# Designing an antibody Fv against a DUF4258 domain-containing protein

Target sequence: MNILFSEHAIFEINRRNIEKEEIENLVKNLQQKLAAKKNRIIIQGKYVDNSQNKEMLLRVIGEELESSFYVITTYKTSKIDKYWEGKNNESNL

Starting Fv, numbered sequentially along each chain: VH: QVQLVQSGAEVKKPGASVKVSCKASGYIDDDFDDNWVRQAPGQGLEWMGWIFPEEGSTDYAQKVQGRVTMTADTSTSTAYMDLRSLRSDDTAVYYCARGFYDDDIEAIYVWGQGTTVTVSS VL: DIVMTQTPLSLSVTPGQPASISCKSSQSLNTSNNYVLNYWYLQKPGQPPQLLIYEVFNRASGVPDRFSGSGSGTDFTLKISRVEAEDVGIYYCMQGLQPRRTFGQGTKVEIK

Predicted starting complex, target first:
């Protein structure tokens, strides 16, 4: 599967100090996938952020194409519980 | 909800410096940036730069590059904009504005009250 | 930098009548067909700007449904279906495509 990046996503990756490798790893080794507005997809997963030196959630907003995932934008957050989908809504991870 | 409160008005002479503070209260989220936007009398909005307070990374508008430093103190939830070598055309209201994600939304939606800086001889 | 050009720069509107403001960007604001990074702000007299519309079409929290946005690519429109006295102020379009944000010149809306 090809992973493509919008110009906007490249700007956001650079200014937010997100490693492109982390996005690629997350898309290839899916943790959670959520539907968003207007046919957008949110791929999200936990990782250890090198610049913050702590566990964070990477959220990747994009569109699924037949052989590709098109990254529109992305951000990272320490607010894992805000977004993390728990099993049967019992807890946030 | 986040509220941004800025420091008070300043009167400066050409060649001086000014440092404007912007303190956040209420809900604090670590996936935000702080933007500085100024408005000269009777003029439109001019973006000056942004800072990610958690990491201290910045980018500045070309017009103020070399004269501006944006910093943040995350322990006090306060961002700062330091503008040096002031000129009369730096007379403006200076706003801090917080941009952040909420789910998949990207927007600047919280603005401080503004700080009037007057540069006159 | 992306240049944002608003027309008109000034509107004088009879209360209850519609108003329309145009904004043109020097390059497309589309990241995809469904993700277009145009924003509208209102600066009421004596106040800081406030967000009205994000991503072309979406009203910010608390914004009345008489405000609507439309457009794509380089051409965007803000419409007020029935102008009220509280709508007086200066309206700005903005691009969010690049981190170095840019605003239009502003459109002053007044009640006559």
């Amino acid at each position: 599967m090809n992973i493509l990046f919008s110009e906007h996503a490249i700007f956001e990756i650079n200014r937010r100090n997100i490693e492109k490798e982390e996005i690629e790893n997350l898309v290839k080794n899916l943790q959670q996938k959520l539907a968003a507005k207007k046919n957008r997809i949110i791929i999200q997963g936990k990782y250890v952020d090198n610049s913050q030196n702590k566990e964070m959630l990477l959220r990747v907003i994009g569109e699924e194409l037949e052989s590709s995932f098109y990254v529109i934008t992305t951000y990272k957050t320490s607010k894992i519980d805000k977004y993390w989908e728990g099993k049967n809504n019992e807890s946030n991870l | 909800q986040v509220q941004l409160v800025q420091s008070g008005a300043e009167v400066k002479k050409p060649g001086a410096s000014v440092k404007v503070s912007c303190k956040a209260s209420g809900y604090i989220d670590d996936d935000f940036d702080d933007n500085w936007v100024r408005q000269a009398p009777g003029q439109g909005l001019e973006w000056m730069g942004w800072i990610f307070p958690e990491e201290g990374s910045t980018d500045y508008a070309q017009k103020v590059q070399g004269r501006v430093t944006m910093t943040a103190d995350t322990s006090t939830s306060t961002a700062y904009m330091d503008l040096r070598s002031l000129r009369s055309d730096d007379t403006a209201v200076y706003y801090c504005a917080r941009g952040f994600y909420d789910d998949d939304i990207e927007a600047i939606y919280v603005w401080g009250q503004g700080t009037t800086v007057t540069v006159s001889s | 930098d992306i240049v944002m050009t608003q027309t008109p720069l000034s509107l004088s509107v009879t209360p209850g009548q519609p108003a329309s403001i145009s904004c043109k960007s020097s390059q497309s604001l589309n990241t995809s067909n469904n993700y277009v990074l145009n924003y509208w702000y209102l600066q009421k007299p004596g106040q800081p700007p406030q967000l009205l519309i994000y991503e072309v079409f979406n009203r910010a929290s608390g914004v009345p449904d008489r405000f609507s946005g439309s457009g794509s690519g380089t051409d965007f429109t803000l419409k007020i279906s029935r102008v009220e006295a509280e709508d007086v102020g200066i309206y700005y379009c903005m691009q969010g495509l690049q981190p170095r944000r840019t605003f239009g010149q502003g459109t002053k809306v007044e009640i006559k």

All structures here were modelled, so every effect on binding is a prediction rather than a measurement.

## The VH loops and target R15 and R16

Candidate 1, VH F52->W + VH E55->D + VH D102->F + VL T31->F, versus the starting design: predicted far worse. VH F52 had rested against target R16, VH E55 and VH D102 had formed salt bridges with target K76 and K82 respectively, and VL T31 had touched target H8 and Y70. The variant could not be placed reliably on the target, so no single substitution could be blamed.

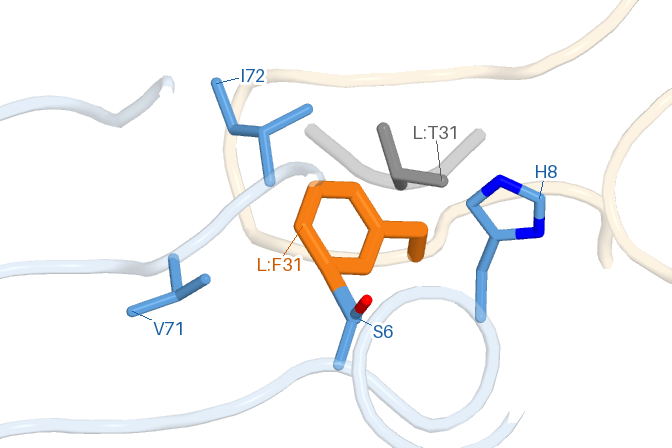
VL T31->F near target S6, H8 and I72, with the old side chain gray, the new one orange and target residues blue. These views use one predicted model apiece and draw its polar contacts as dashes; the discussion ignores those that don't recur across predictions.

Candidate 2, with VH D29->T + VH D30->G + VH F52->N + VH D103->Y, was a far weaker predicted hit than the running best. It removed the ring lying on target R16, the aspartate paired with target R59, and acidic groups near target K79 and K82. Shedding negative charge beside a basic surface may have hurt, but there was no dependable complex to inspect.

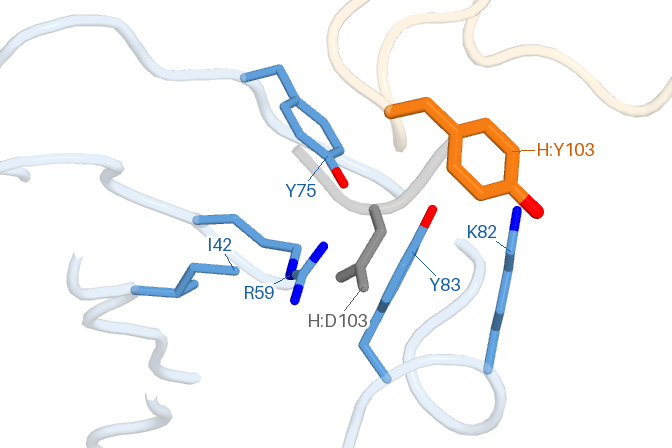
VH D103->Y overlaid on the earlier pose, near target R59, Y75 and Y83.

The predicted effect of candidate 3, VH W50->P + VH I105->V, was a large reduction in binding. VH W50 had lain against target R15, whereas VH I105 had only grazed target K37. No convincing binding mode emerged. Proline offers arginine no aromatic face and restricts the backbone, making it the likelier cause, though it was not tested alone.

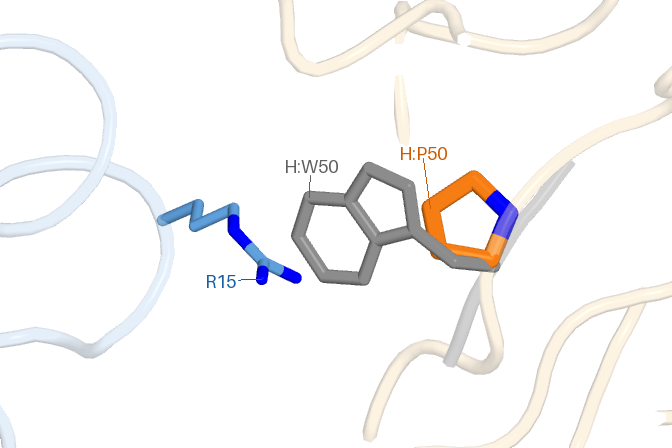
VH W50->P overlaid on the earlier pose, beside target R15.

## CDR-H3, the VL loops and target K38 and R40

Candidate 4, VH S57->N + VH D104->F + VH E106->L + VL Y35->T, improved predicted binding and became the running best. The longer VH N57 hydrogen-bonded to the backbone of target R15, which serine had scarcely reached. VH L106 gave up hydrogen bonds to target H8 and T73 but stayed against H8, and it removed a negative charge from beside target E12, probably relieving repulsion. VL T35 stayed against target R40 and I72 and added a hydrogen bond to R40.

VH F104 lost the salt bridge to target R40 and found no lasting partner, while VH D103 switched from target R59 to K37. The gain belonged to the substitutions as a set.

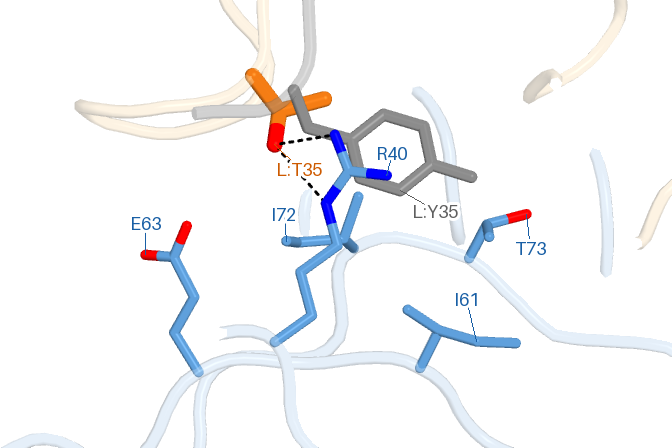
VL Y35->T among target R40, I72 and T73.

Candidate 5, VH F100->M + VL N58->D, versus the running best: predicted better, and both substitutions were carried forward. VL N58 had only brushed target K38, but the similarly sized, negatively charged aspartate formed a salt bridge with it. That was the more plausible source of the gain, since neither residue at VH 100 made sustained contact with the target. The links from VH Y101 to target R16 and from VH D103 to target K37 were lost.

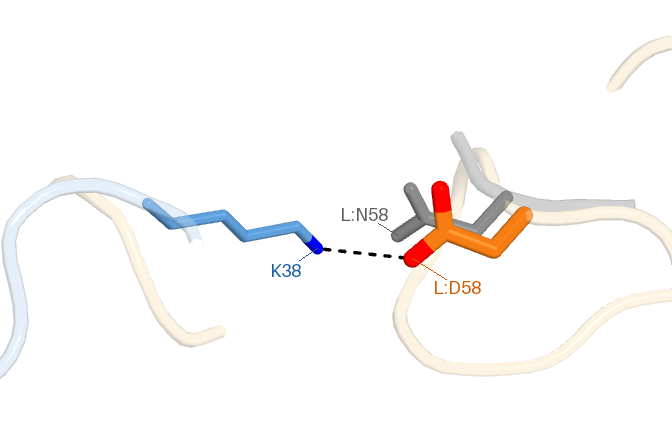
VL N58->D beside target K38.

## Around target F11, R15 and Y70

Candidate 6, with VH D30->L + VH F52->H + VH E55->T + VH L106->R, was a much weaker predicted hit. In the running best, VH D30 paired with target K82, VH E55 paired with target R16, and VH F52 covered target R15 and R16. The variant gave no trustworthy pose. Removing acids while adding an arginine near target R15 may have spoiled the charge match.

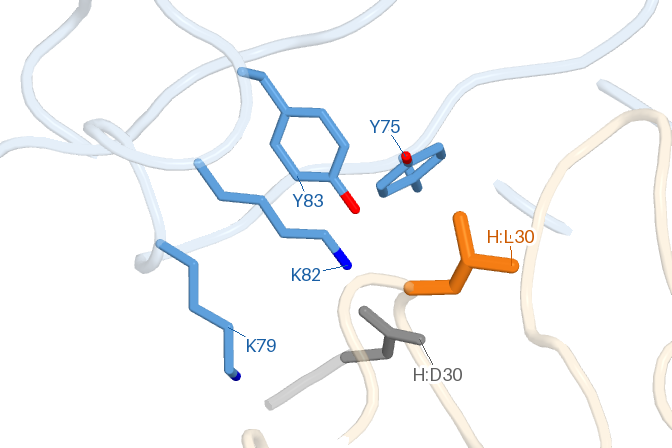
VH D30->L overlaid on the earlier pose, near target K79, K82 and Y83.

The effect of candidate 7, VH D103->Y + VL P99->L, was a large drop in computed binding. VH Y103 settled against target A36 and I61, where aspartate had merely skimmed target K37. VL L99 kept proline's contact with target F11 but lost R15. The VH D30 salt bridge to target K82 and the VL Q27 hydrogen bond to target E7 also disappeared, and the new packing apparently did not compensate.

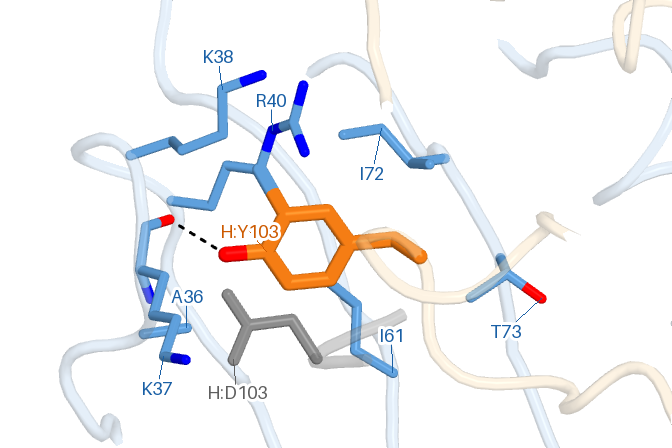
VH D103->Y near target A36, K37 and I61, with the old binder overlaid on the new pose.

Candidate 8, VL S32->Y + VL T35->E, sharply reduced predicted binding. VL Y32 spread over target L4, L65 and Y70 but forfeited serine's hydrogen bond to target E63. VL E35 turned threonine's hydrogen bond with target R40 into a salt bridge, yet also sat close to the acidic E63. The binder shifted, and VH E55 left target R16. This patch of mixed charge seemed to suit small, neutral hydroxyl side chains better.

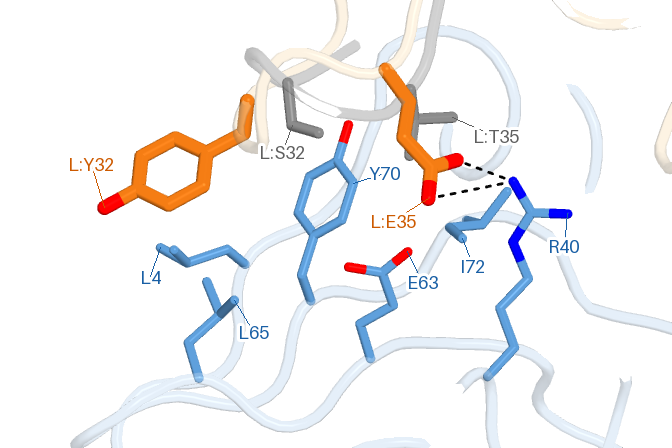
VL S32->Y + VL T35->E near target R40, E63 and Y70, with the old binder overlaid on the new pose.

Candidate 9, VH F52->Y + VH E55->N, versus the running best: predicted about equivalent, and not carried forward. VH Y52 still lay against target R16, though no longer R15. VH N55 exchanged the R16 salt bridge for a hydrogen bond to the backbone of target R15, and VH D30 moved from target K82 to T77 and S78. Those salt bridges thus appeared replaceable when other polar contacts formed.

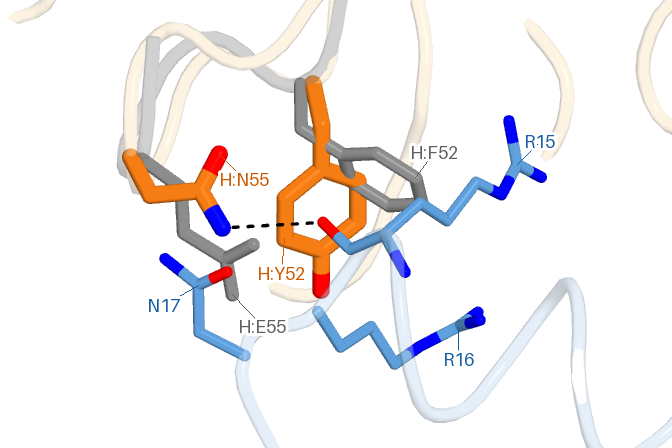
VH F52->Y + VH E55->N near target R15, R16 and N17, with the old binder overlaid on the new pose.

Candidate 10, with VH D30->R + VL S32->T + VL T35->A + VL P99->W, was a far weaker modelled hit. VH R30 held target K82 through a backbone hydrogen bond instead of a salt bridge. VL T32 and VL A35 lost the hydrogen bonds to target E63 and R40 respectively, along with their packing against target I72. VL W99 preserved contact with target F11 and R15, so the charge reversal and the loosened CDR-L1 were the more visible suspects.

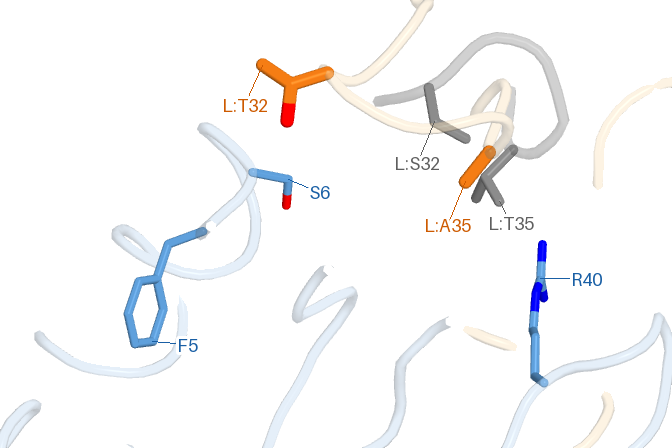
VL S32->T + VL T35->A near target F5, S6 and R40, with the old binder overlaid on the new pose.

## From target R15 to Y83, and the CDR-L1 patch

The predicted effect of candidate 11, VH N57->E + VH D103->Y, was a steep reduction in binding. Glutamate lacks asparagine's amide donor, and VH E57 lost the hydrogen bond to the backbone of target R15 without pairing with the nearby arginines. VH Y103 pressed more closely on target K37 than aspartate had, and the binder changed position. Every candidate with this tyrosine fared badly, though none isolated it.

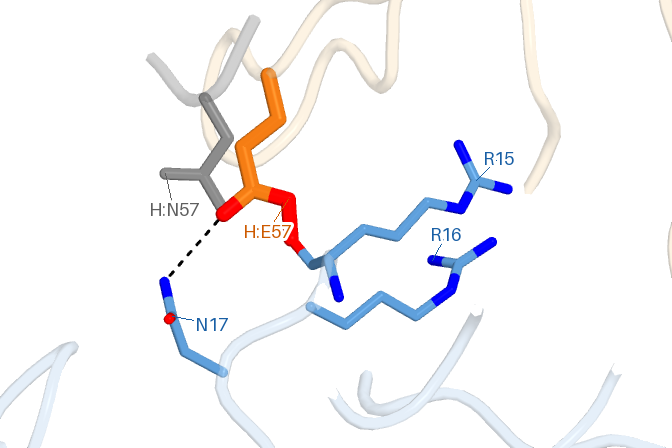
VH N57->E beside target R15, R16 and N17.

Candidate 12, VH D29->W + VH D33->V + VH Y101->D + VL L37->H, greatly reduced computed binding. VH V33 still touched target R15 but could not replace aspartate's salt bridge. VH W29 remained peripheral, VL H37 stayed on target H8, and VH D101 stayed on target Y75 while hydrogen-bonding to Y83. The pose moved, and salt bridges to target R16 and K82 vanished. Depriving R15 of its acidic partner was a plausible cause.

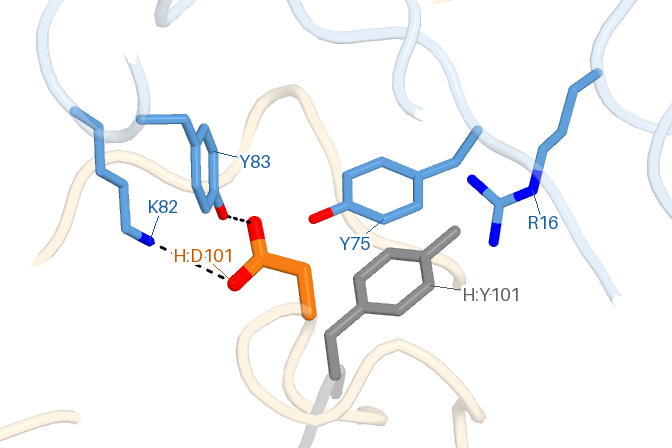
VH Y101->D among target R16, Y75, K82 and Y83.

Candidate 13, VL S32->A + VL P99->M, versus the running best: predicted far worse. Alanine removed the hydroxyl that had bonded to target E63, and flexible methionine replaced the rigid ring seated against target F11 and R15. With no reliable structure for the variant, either loss could have been responsible.

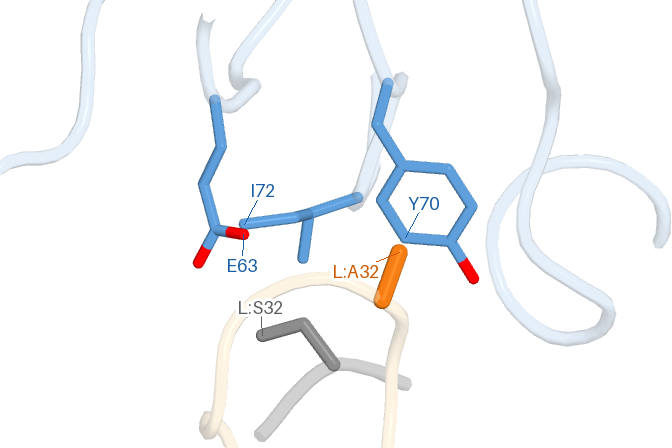
VL S32->A overlaid on the earlier pose, near target E63, Y70 and I72.

Candidate 14, with VH D29->E + VH D31->N + VH F52->D + VL E55->W, was a much weaker predicted hit. The longer VH E29 gained a salt bridge to target K82, while VH N31 kept target T77 but lost the ionic link to K79. VH D52 hardly reached target R15 and R16, which the ring had covered. VL W55 leaned on target R40 but surrendered the salt bridges to K38 and R40. These losses presumably outweighed the gains.

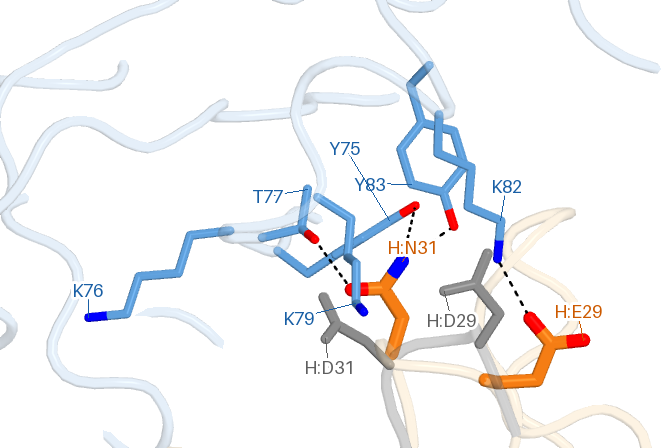
VH D29->E + VH D31->N near target Y75, T77, K79 and K82.

The effect of candidate 15, VL T31->V + VL N34->Y, was an improvement in predicted binding, and both substitutions were kept. VL V31, shaped like threonine but nonpolar, retained the backbone hydrogen bond to target Y70 and nestled against target I72 instead of H8. VL Y34 traded a backbone hydrogen bond to target R40 for packing and hydrogen bonding with target N39. Either could have helped, as could new hydrogen bonds from VH D31 to target Y83 and from VH Y101 to target R16.

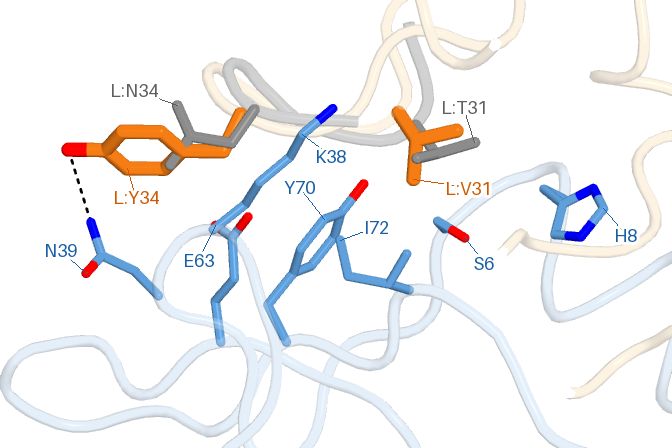
VL T31->V + VL N34->Y near target H8, N39, Y70 and I72.

## The whole interface

Candidate 15 was the overall best, with a confidently modelled interface and far better predicted binding than the start. It carried VH S57->N + VH F100->M + VH D104->F + VH E106->L + VL T31->V + VL N34->Y + VL Y35->T + VL N58->D.

Final Fv: VH: QVQLVQSGAEVKKPGASVKVSCKASGYIDDDFDDNWVRQAPGQGLEWMGWIFPEEGNTDYAQKVQGRVTMTADTSTSTAYMDLRSLRSDDTAVYYCARGMYDDFILAIYVWGQGTTVTVSS VL: DIVMTQTPLSLSVTPGQPASISCKSSQSLNVSNYTVLNYWYLQKPGQPPQLLIYEVFDRASGVPDRFSGSGSGTDFTLKISRVEAEDVGIYYCMQGLQPRRTFGQGTKVEIK

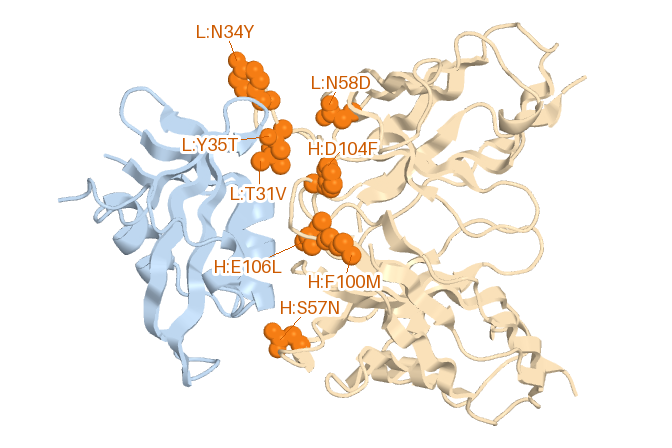
The final complex, with the target pale blue, the binder pale orange and side chains that differ from the start as orange spheres.

The predictions favored acidic side chains facing the target's basic ones: VH D33 at target R15, VH D30 and VH D102 at target K82, VL E55 at target K38 and R40, and VL D58 at K38. Around target F11, R15 and R16, they favored aromatic rings at VH 50 and VH 52, a hydrogen-bond donor at VH 57 and proline at VL 99. VH 55 tolerated a neutral amide alongside tyrosine at VH 52. In CDR-L1, the preferred combination was serine at VL 32 for target E63, threonine at VL 35 for target R40, valine at VL 31 for target I72 and tyrosine at VL 34 for target N39.

Because substitutions always came in groups, the cautions are inferences. The predictions argued against placing acids beside target E12 or E63, stripping several acids from the VH loops at once, putting small polar residues at VH 52 or tyrosine at VH 103, and replacing VL S32 or VL P99.